# An antibody against RsfS: aromatic rings among charges

How do you cover a protein surface where aromatic and aliphatic side chains lie right beside charged ones? Nonpolar groups gain from being buried, while charges pay for any water they lose. That is the problem posed by this site on the ribosomal silencing factor RsfS from Verrucomicrobiota, and our binder is an antibody Fv. Every structure and outcome here is a computed prediction, untested by experiment.

The target: MLAQSCKKVILEKKGISPIILDLRKISSFVDFFVVCTATSEPHLKALAFGLEQKIREEFNLHPLHIEGSPKSHWVIIDYGPVLVHVFMEEERAFYELEKLWGDAPVL

The starting antibody: VH: EVQLVESGAEVKKPGSSVKVSCKASGGSFRMSSISWVRQAPGQGLEWMGRIIILYGKTRYAQKFQGRVTITADESTSTAYMELSSLRSEDTAVYYCARALGIAEHHGIAYWGQGTTVTVSS VL: QSALTQPASVSGSLGQSVTISCTGTSSDVRALRLVSWYQQHPGKAPNLMIYDDDRASGVSNRFSGSKSGNTASLTISGLQAEDEADYYCSSDAKGFLLVFGGGTKLTVL

Predicted starting complex, target first:
């Protein structure tokens, strides 16, 4: 499952507190959010690059779109049914995506 | 190239509602954040709220909470802003505007031409 | 009171530099986050100039943004007549909210 593979890569690259939000019963456009925290801009860059590389190797998949940047402290990697959000801690706490989708099961 | 075209000018009576449309072309409508910003004659810019299309989520400035409704129709790539219980101080130009992206929602890069709404008896 | 305070007006001579300030002043905006700057000529829609410390596409390198503590600054060097306009700052706020400053009228002398 793509979302679980994303979480696995994040853990291997020492991403902090990765979670999967299951949106399948509440969104018609997205099946899963994968959310994690980076400790620095270089770490955020390494996570995003590592995800792109490993998902390409394992699934032959490229992102449809990548938004944000390490400089913005928030990167969104759009795989279609799976969106990966890589935040710095302050931004993750600030935007609180988990609360926005508080009725989604956490896997 | 992103373009936003708004509906035409409106003249409204106090107590009524207005609904302004914003047709988007270019770029990915699904991946956009559309804001509504108004400007009364001789006054500054006032951010009213936004919709993040992919999330289907809206956020409103506190001043407008309860009077404004922002919606979108993906099939027509059109966003809408409805303002109810109109009063004379709602006379303004209403802009729809698209941010650079969801993560860069603070940078509102693409603006419609503006819709003049006049509220008078 | 606006949550972001800008001077009502500033002026500068052709070829000189001018700086426009933007300061968070309310309990709801205790520190500036992700500041943007907009230029607006009379009768026109606003135009994004700066978002955070990046210039928007097509914007002259005469425009630069900076931030220190609770104050952001837009600096315009080599002032030209067409720089005469209204300038607005904005700040990112919690919950995907956004706030504009009150605006600054730049007069080029």
């Amino acid at each position: 499952m793509l979302a679980q593979s994303c979480k696995k890569v994040i853990l291997e690259k020492k991403g902090i507190s990765p979670i999967i939000l299951d949106l399948r019963k509440i969104s018609s456009f997205v099946d899963f959010f994968v959310v994690c925290t980076a400790t620095s801009e270089p770490h955020l860059k390494a996570l995003a690059f590592g995800l792109e590389q490993k998902i390409r190797e394992e699934f032959n998949l490229h992102p449809l779109h990548i938004e944000g940047s390490p400089k913005s402290h928030w990167v969104i990697i759009d795989y279609g049914p799976v969106l990966v959000h890589v935040f710095m801690e302050e931004e993750r706490a600030f935007y609180e995506l988990e609360k926005l989708w508080g009725d989604a099961p956490v896997l | 190239e992103v373009q936003l075209v708004e509906s035409g000018a409106e003249v409204k009576k106090p107590g009524s509602s207005v609904k302004v449309s914003c047709k988007a072309s270019g770029g990915s409508f699904r991946m956009s954040s559309i804001s509504w910003v108004r400007q009364a004659p001789g006054q500054g810019l006032e951010w009213m709220g936004r919709i993040i299309i992919l999330y289907g989520k809206t956020r409103y400035a506190q001043k407008f909470q309860g009077r404004v409704t922002i919606t979108a129709d993906e099939s027509t790539s059109t966003a809408y802003m409805e303002l109810s219980s109109l009063r004379s101080e709602d006379t303004a130009v209403y802009y729809c505007a698209r941010a650079l992206g969801i993560a860069e929602h603070h940078g509102i890069a693409y603006w419609g031409q503006g819709t003049t709404v006049t509220v008078s008896s | 009171q606006s949550a972001l305070t800008q001077p009502a007006s500033v002026s500068g001579s052709l070829g000189q530099s001018v700086t426009i300030s933007c300061t968070g002043t309310s309990s709801d905006v205790r520190a500036l986050r992700l500041v943007s700057w907009y230029q607006q000529h009379p009768g026109k829609a606003p135009n994004l100039m700066i978002y955070d410390d990046d210039r928007a596409s097509g914007v002259s390198n005469r425009f630069s943004g900076s931030k220190s503590g609770n104050t952001a600054s837009l600096t315009i060097s080599g002032l030209q007549a067409e720089d005469e306009a209204d300038y607005y700052c904005s700040s990112d706020a919690k919950g995907f909210l956004l706030v504009f400053g009150g605006g600054t009228k730049l007069t080029v002398l």

Numbering runs sequentially along each chain. I mark antibody residues as heavy or light, and all others belong to the target. Each candidate is built on, and compared with, the best design so far, which I call the parent.

## Heavy CDR-H3 and its neighbors

We begin with heavy I102K + light D92Q. Heavy Ile102 rests on Ile76 and makes a backbone hydrogen bond to Glu67, while light Asp92 touches Phe94 and hydrogen-bonds to Tyr95. Computed binding goes down sharply. The lysine keeps the backbone bond but leaves Ile76 for Glu67, Gly68 and Trp74, and the glutamine loses the Tyr95 bond. Putting a charge in place of nonpolar packing is a plausible cost.

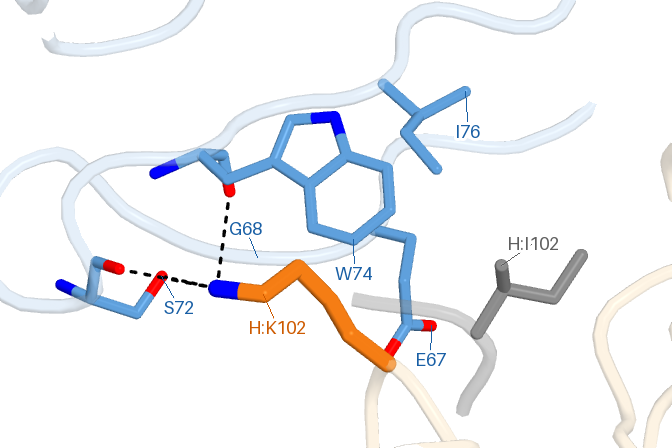
Heavy I102K, with the old side chain gray, the new one orange, and target residues including Glu67, Trp74 and Ile76 blue. Throughout, dashed lines are the polar contacts of just the one model drawn; only those that persist from model to model count as bonds in the text.

In heavy Y55A + A103Y, the original tyrosine lies against Phe33, His85 and Leu97, and the alanine against Trp74. Computed binding holds level. The antibody adopts a different pose, with heavy Ala55 on Tyr95 and heavy Tyr103 touching Gly68 and Trp74 and hydrogen-bonding to Ser72. The new contacts may offset the lost ones. We keep the parent.

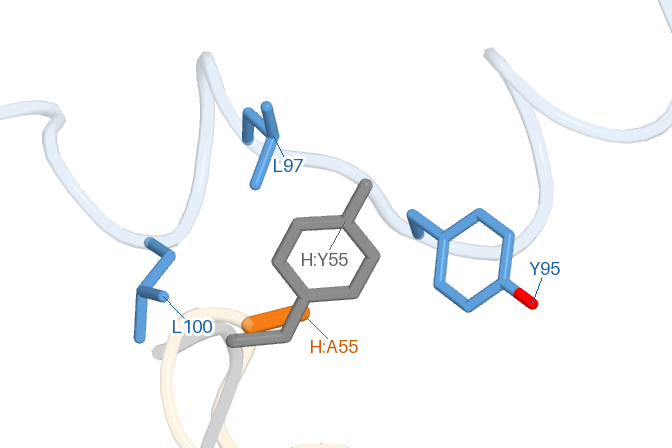
Heavy Y55A near Tyr95, Leu97 and Leu100, with the parent overlaid on the new pose.

Now take heavy G101R + A103T, where the glycine only grazes Glu67 and the alanine meets Trp74. The pair is predicted to be harmless, though no improvement. Both new side chains contact Glu67, and the threonine also reaches Gly68, Trp74 and Ile76. Light Asp54 loses its salt bridge to Lys71, perhaps cancelling any gain.

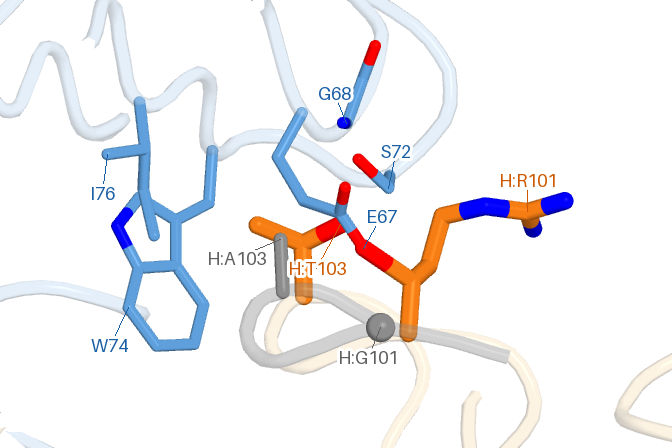
Heavy G101R + A103T beside Glu67, Gly68, Trp74 and Ile76.

Heavy H105E + light D92W replaces two hydrogen-bond partners of Tyr95; the histidine also leans on that ring, and the aspartate on Phe94. This candidate is predicted to bind more weakly. In a shifted pose, the glutamate keeps only the hydrogen bond and the tryptophan finds no lasting contact. Poorer coverage of the two rings may be responsible.

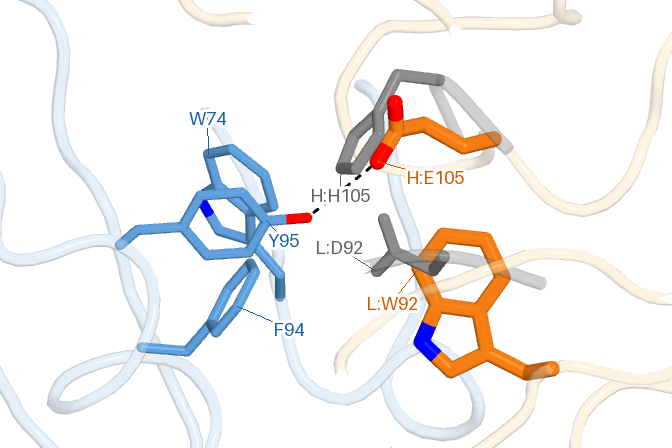
Heavy H105E + light D92W with Trp74, Phe94 and Tyr95.

## Light CDR-L3 and the aromatic patch

Next is heavy G101K + light F96D. The glycine brushes Glu67, and the phenylalanine sits against Trp74, Tyr95 and Leu97. The combination is computed to be strongly unfavorable. The antibody shifts, heavy Lys101 meets Glu67, and light Asp96 ends up near Glu91. Lost aromatic packing and repulsion between acids probably both contribute.

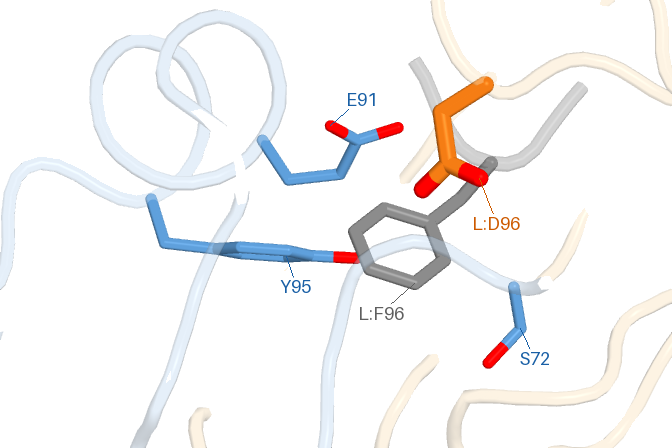
Light F96D near Ser72, Glu91 and Tyr95, with the parent superposed on the new pose.

Light D54N + F96G changes an acid paired with Lys71 along with that same ring on the aromatic patch. Computed binding goes down. The pose shifts, and neither replacement holds a contact. Heavy Tyr55 picks up Trp74 and Tyr95, but apparently cannot make up the difference.

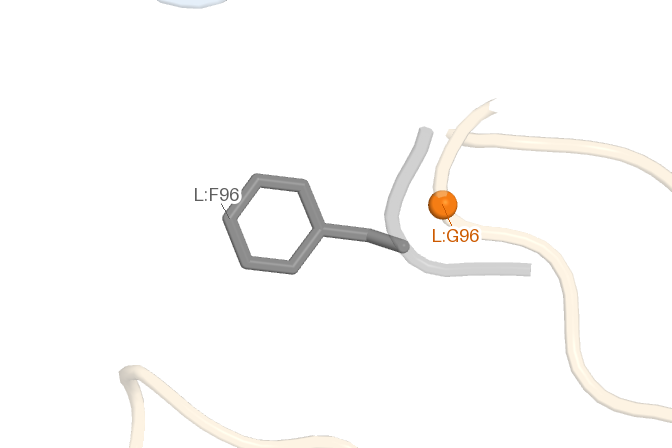
Light F96G, with the parent overlaid on the new pose and no target residue near enough to draw.

What about light K94W + F96M? The lysine touches Phe94, and the phenylalanine spans Trp74, Tyr95 and Leu97. The pair is predicted to be harmful. Tryptophan keeps Phe94, while methionine keeps Trp74 and Tyr95 but misses Leu97. A flexible nonpolar chain may cover this patch less well than a ring.

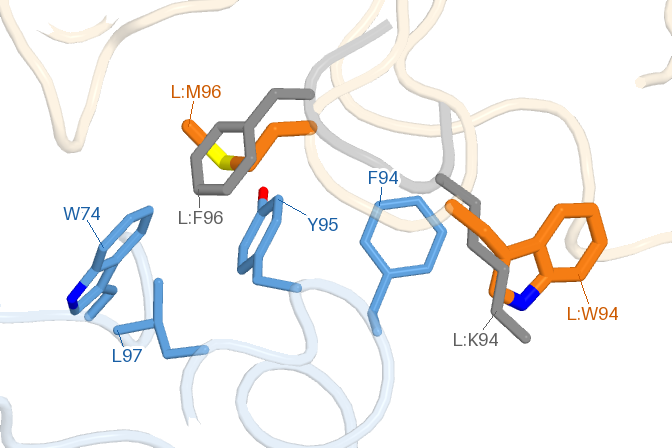
Light K94W + F96M among Trp74, Phe94, Tyr95 and Leu97.

Heavy K57P + light F96G alters a lysine lying on Leu100 and Trp101, together with the ring on the aromatic patch. The prediction is weaker binding. Proline retains only Leu100, glycine makes no stable contact, and light Lys94 leaves Phe94. Lost packing at either position could explain it.

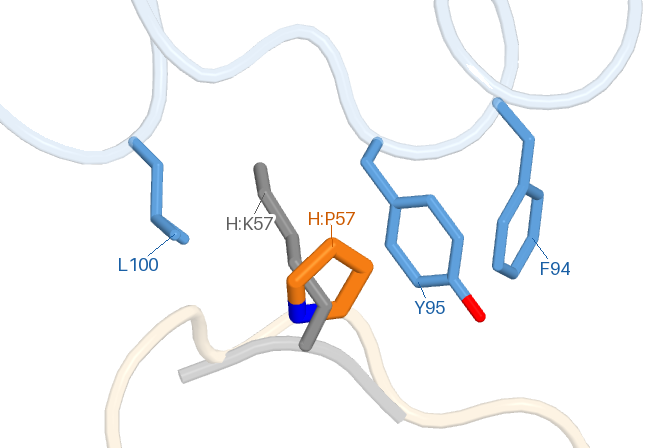
Heavy K57P near Phe94, Tyr95 and Leu100, with the parent placed on the new pose.

## Heavy CDR-H2 and the charged rim

Consider heavy L54S + G101R. The leucine contacts Leu83, and the glycine skims Glu67. Computed binding goes down steeply, and no reliable pose emerges, so I cannot describe new contacts. Since the same arginine is tolerated alongside heavy A103T, suspicion falls on exchanging leucine for a small polar residue.

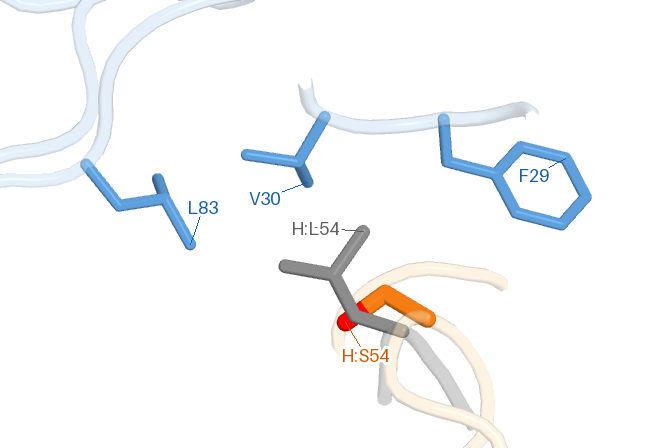
Heavy L54S, laid onto the parent's pose, near Phe29, Val30 and Leu83.

With heavy Y55R + light R33Y, we change the tyrosine on Phe33, His85 and Leu97, and an arginine that touches Phe94 and pairs with Glu90 and Glu91. Predicted binding is about the same, and the parent stays. In a different pose, heavy Arg55 forms a salt bridge with Glu96 and hydrogen-bonds to nearby backbone, while light Tyr33 hydrogen-bonds to His73 and the Lys71 backbone. One set of interactions seems to substitute for another.

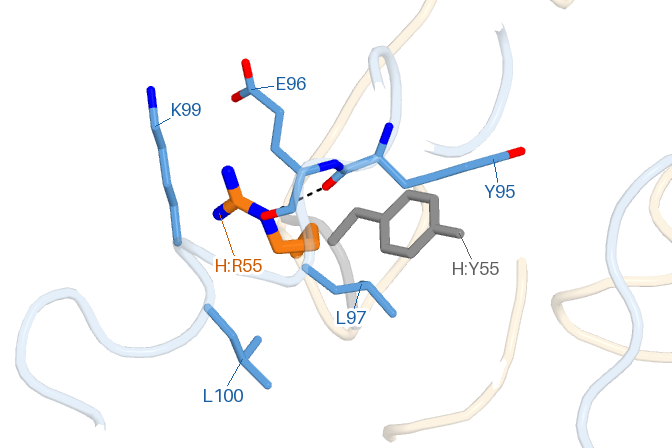
Heavy Y55R with Tyr95, Glu96, Leu97 and Lys99, the parent overlaid on the new pose.

Light D53Y + D92I replaces two acids, the first paired with Lys71 and the second contacting Phe94 and Tyr95. The result is computed to be neutral. The tyrosine has no steady partner, the isoleucine rests on Tyr95, and heavy Lys57 gains a salt bridge to Asp103. The light chain's bridges to Lys71 disappear, suggesting they are replaceable.

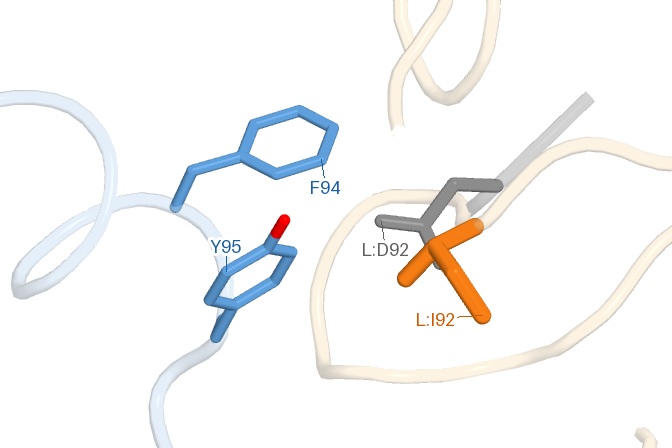
Light D92I beside Phe94 and Tyr95.

Still working from the starting antibody, we come to heavy S33A + light D92E. The serine has no stable target contact, and the aspartate touches Phe94 and hydrogen-bonds to Tyr95. This candidate is predicted to bind more tightly and becomes the parent. The alanine makes no steady contact and the glutamate sits near like-charged Glu91, so their own contacts do not explain the gain. It may come from a shift in pose that brings heavy Arg30 onto Phe29 and heavy Ile52 onto Trp74 and Tyr95.

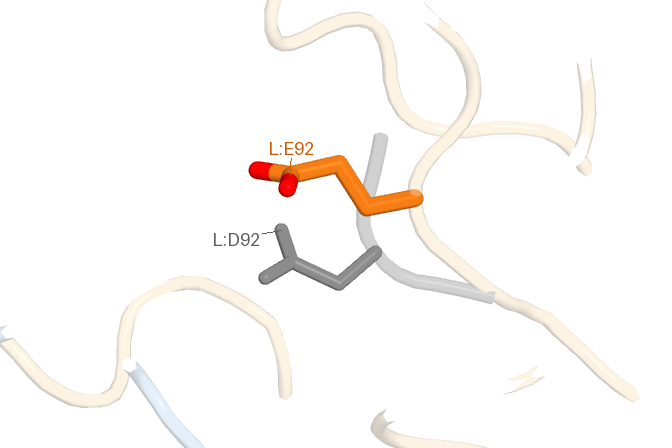
Light D92E, with the preceding design overlaid on the new pose and no target residue within drawing range.

## The loops around Ser72, Trp74 and Ile76

On this parent we try light L34I + F96G. The leucine touches Lys71 and Ser72, and the phenylalanine now lies against Glu90, Glu91 and Phe94. Much weaker binding is predicted. Isoleucine keeps only Ser72, and glycine scarcely reaches Phe94. The missing ring is again a likely cause, although it is never mutated alone.

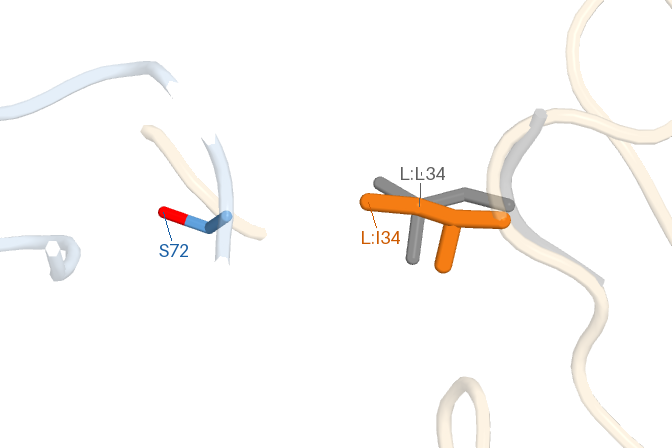
Light L34I beside Ser72, with the parent superposed on the new pose.

In heavy I52L + A109E, the isoleucine contacts Trp74 and Tyr95, while the alanine has no regular partner. Computed binding goes up, and both mutations are carried forward. Neither new residue holds a target contact, and heavy Tyr55 loses a hydrogen bond to His85. Heavy Glu104, however, gains a backbone hydrogen bond to Glu67, so the benefit may come indirectly from how the loops settle.

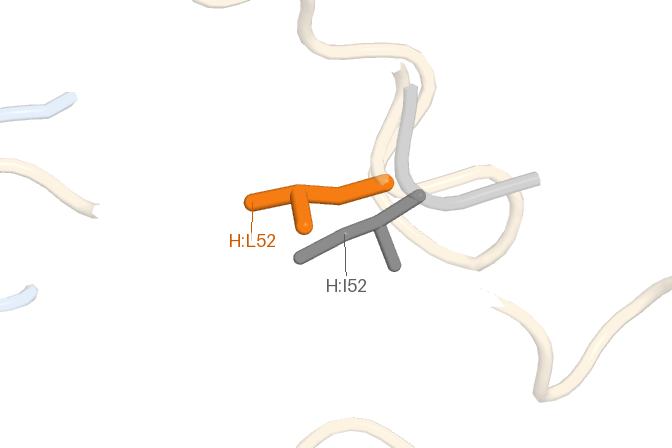
Heavy I52L, with the preceding design laid onto the new pose and no target residue close enough to show.

Heavy L54N + G56I changes a leucine now resting on Ile76 and Leu83, and a glycine just brushing Phe29. The mutations are predicted to be very harmful. Asparagine only skims Phe29, Val30 and Leu83, isoleucine finds no lasting partner, and heavy Tyr55 loses Leu97. As with serine, a polar side chain seems poorly matched to this nonpolar surface.

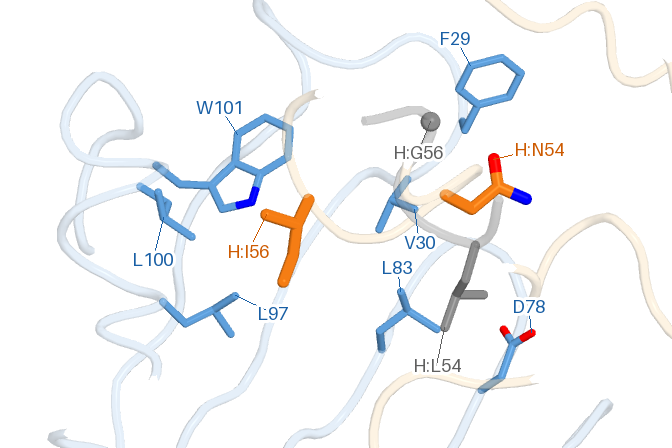
Heavy L54N + G56I with target residues including Phe29, Val30, Leu83 and Leu97.

Now consider heavy A103Y + light L34M. The alanine nestles against Glu67, Trp74 and Ile76, with backbone hydrogen bonds to Glu67 and Ser72; the leucine hardly reaches Tyr95. Computed binding goes far down. Methionine makes the same faint contact, but tyrosine gives up Ile76 and the Ser72 bond, and heavy Glu104 loses its bond to Glu67. The ring, tolerated earlier in a different pose, probably does not fit this snug arrangement.

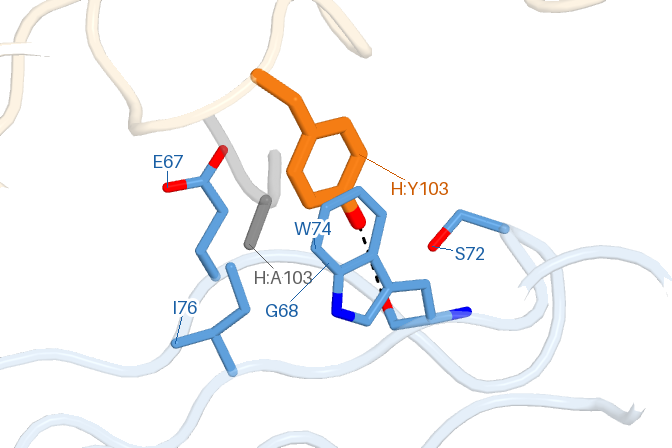
Heavy A103Y among Glu67, Ser72, Trp74 and Ile76, with the parent overlaid on the new pose.

## The whole interface

The best design carries heavy S33A + I52L + A109E and light D92E, and is predicted to bind far more tightly than the start.

Its sequence: VH: EVQLVESGAEVKKPGSSVKVSCKASGGSFRMSAISWVRQAPGQGLEWMGRILILYGKTRYAQKFQGRVTITADESTSTAYMELSSLRSEDTAVYYCARALGIAEHHGIEYWGQGTTVTVSS VL: QSALTQPASVSGSLGQSVTISCTGTSSDVRALRLVSWYQQHPGKAPNLMIYDDDRASGVSNRFSGSKSGNTASLTISGLQAEDEADYYCSSEAKGFLLVFGGGTKLTVL

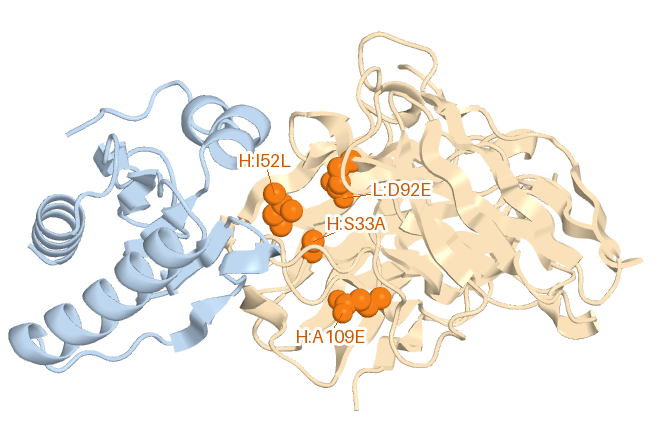
The final complex, with the target pale blue, the antibody pale orange, and side chains that differ from the start as orange spheres.

So what does this target want? The predictions favor a nonpolar center: light Phe96 over Trp74, Tyr95, Leu97 and Leu100, heavy Leu54 on Ile76 and Leu83, and heavy Ile102 on Trp74 and Ile76. They also favor a small residue at heavy 103, within a stretch from heavy 102 to 104 that makes backbone hydrogen bonds to Glu67. Heavy Tyr55 and heavy His105 add ring packing, though the tyrosine can be traded away in other poses. At the rim, heavy Arg30 pairs with Asp78 and light Arg33 with Glu91.

Because mutations come in pairs, single-position lessons remain inferences. Still, the predictions argue against removing the ring at light 96, placing polar residues at heavy 54, putting lysine at heavy 102, or crowding heavy 103 in the final pose. They favor preserving that center while varying the supporting positions around it, even ones with little contact of their own.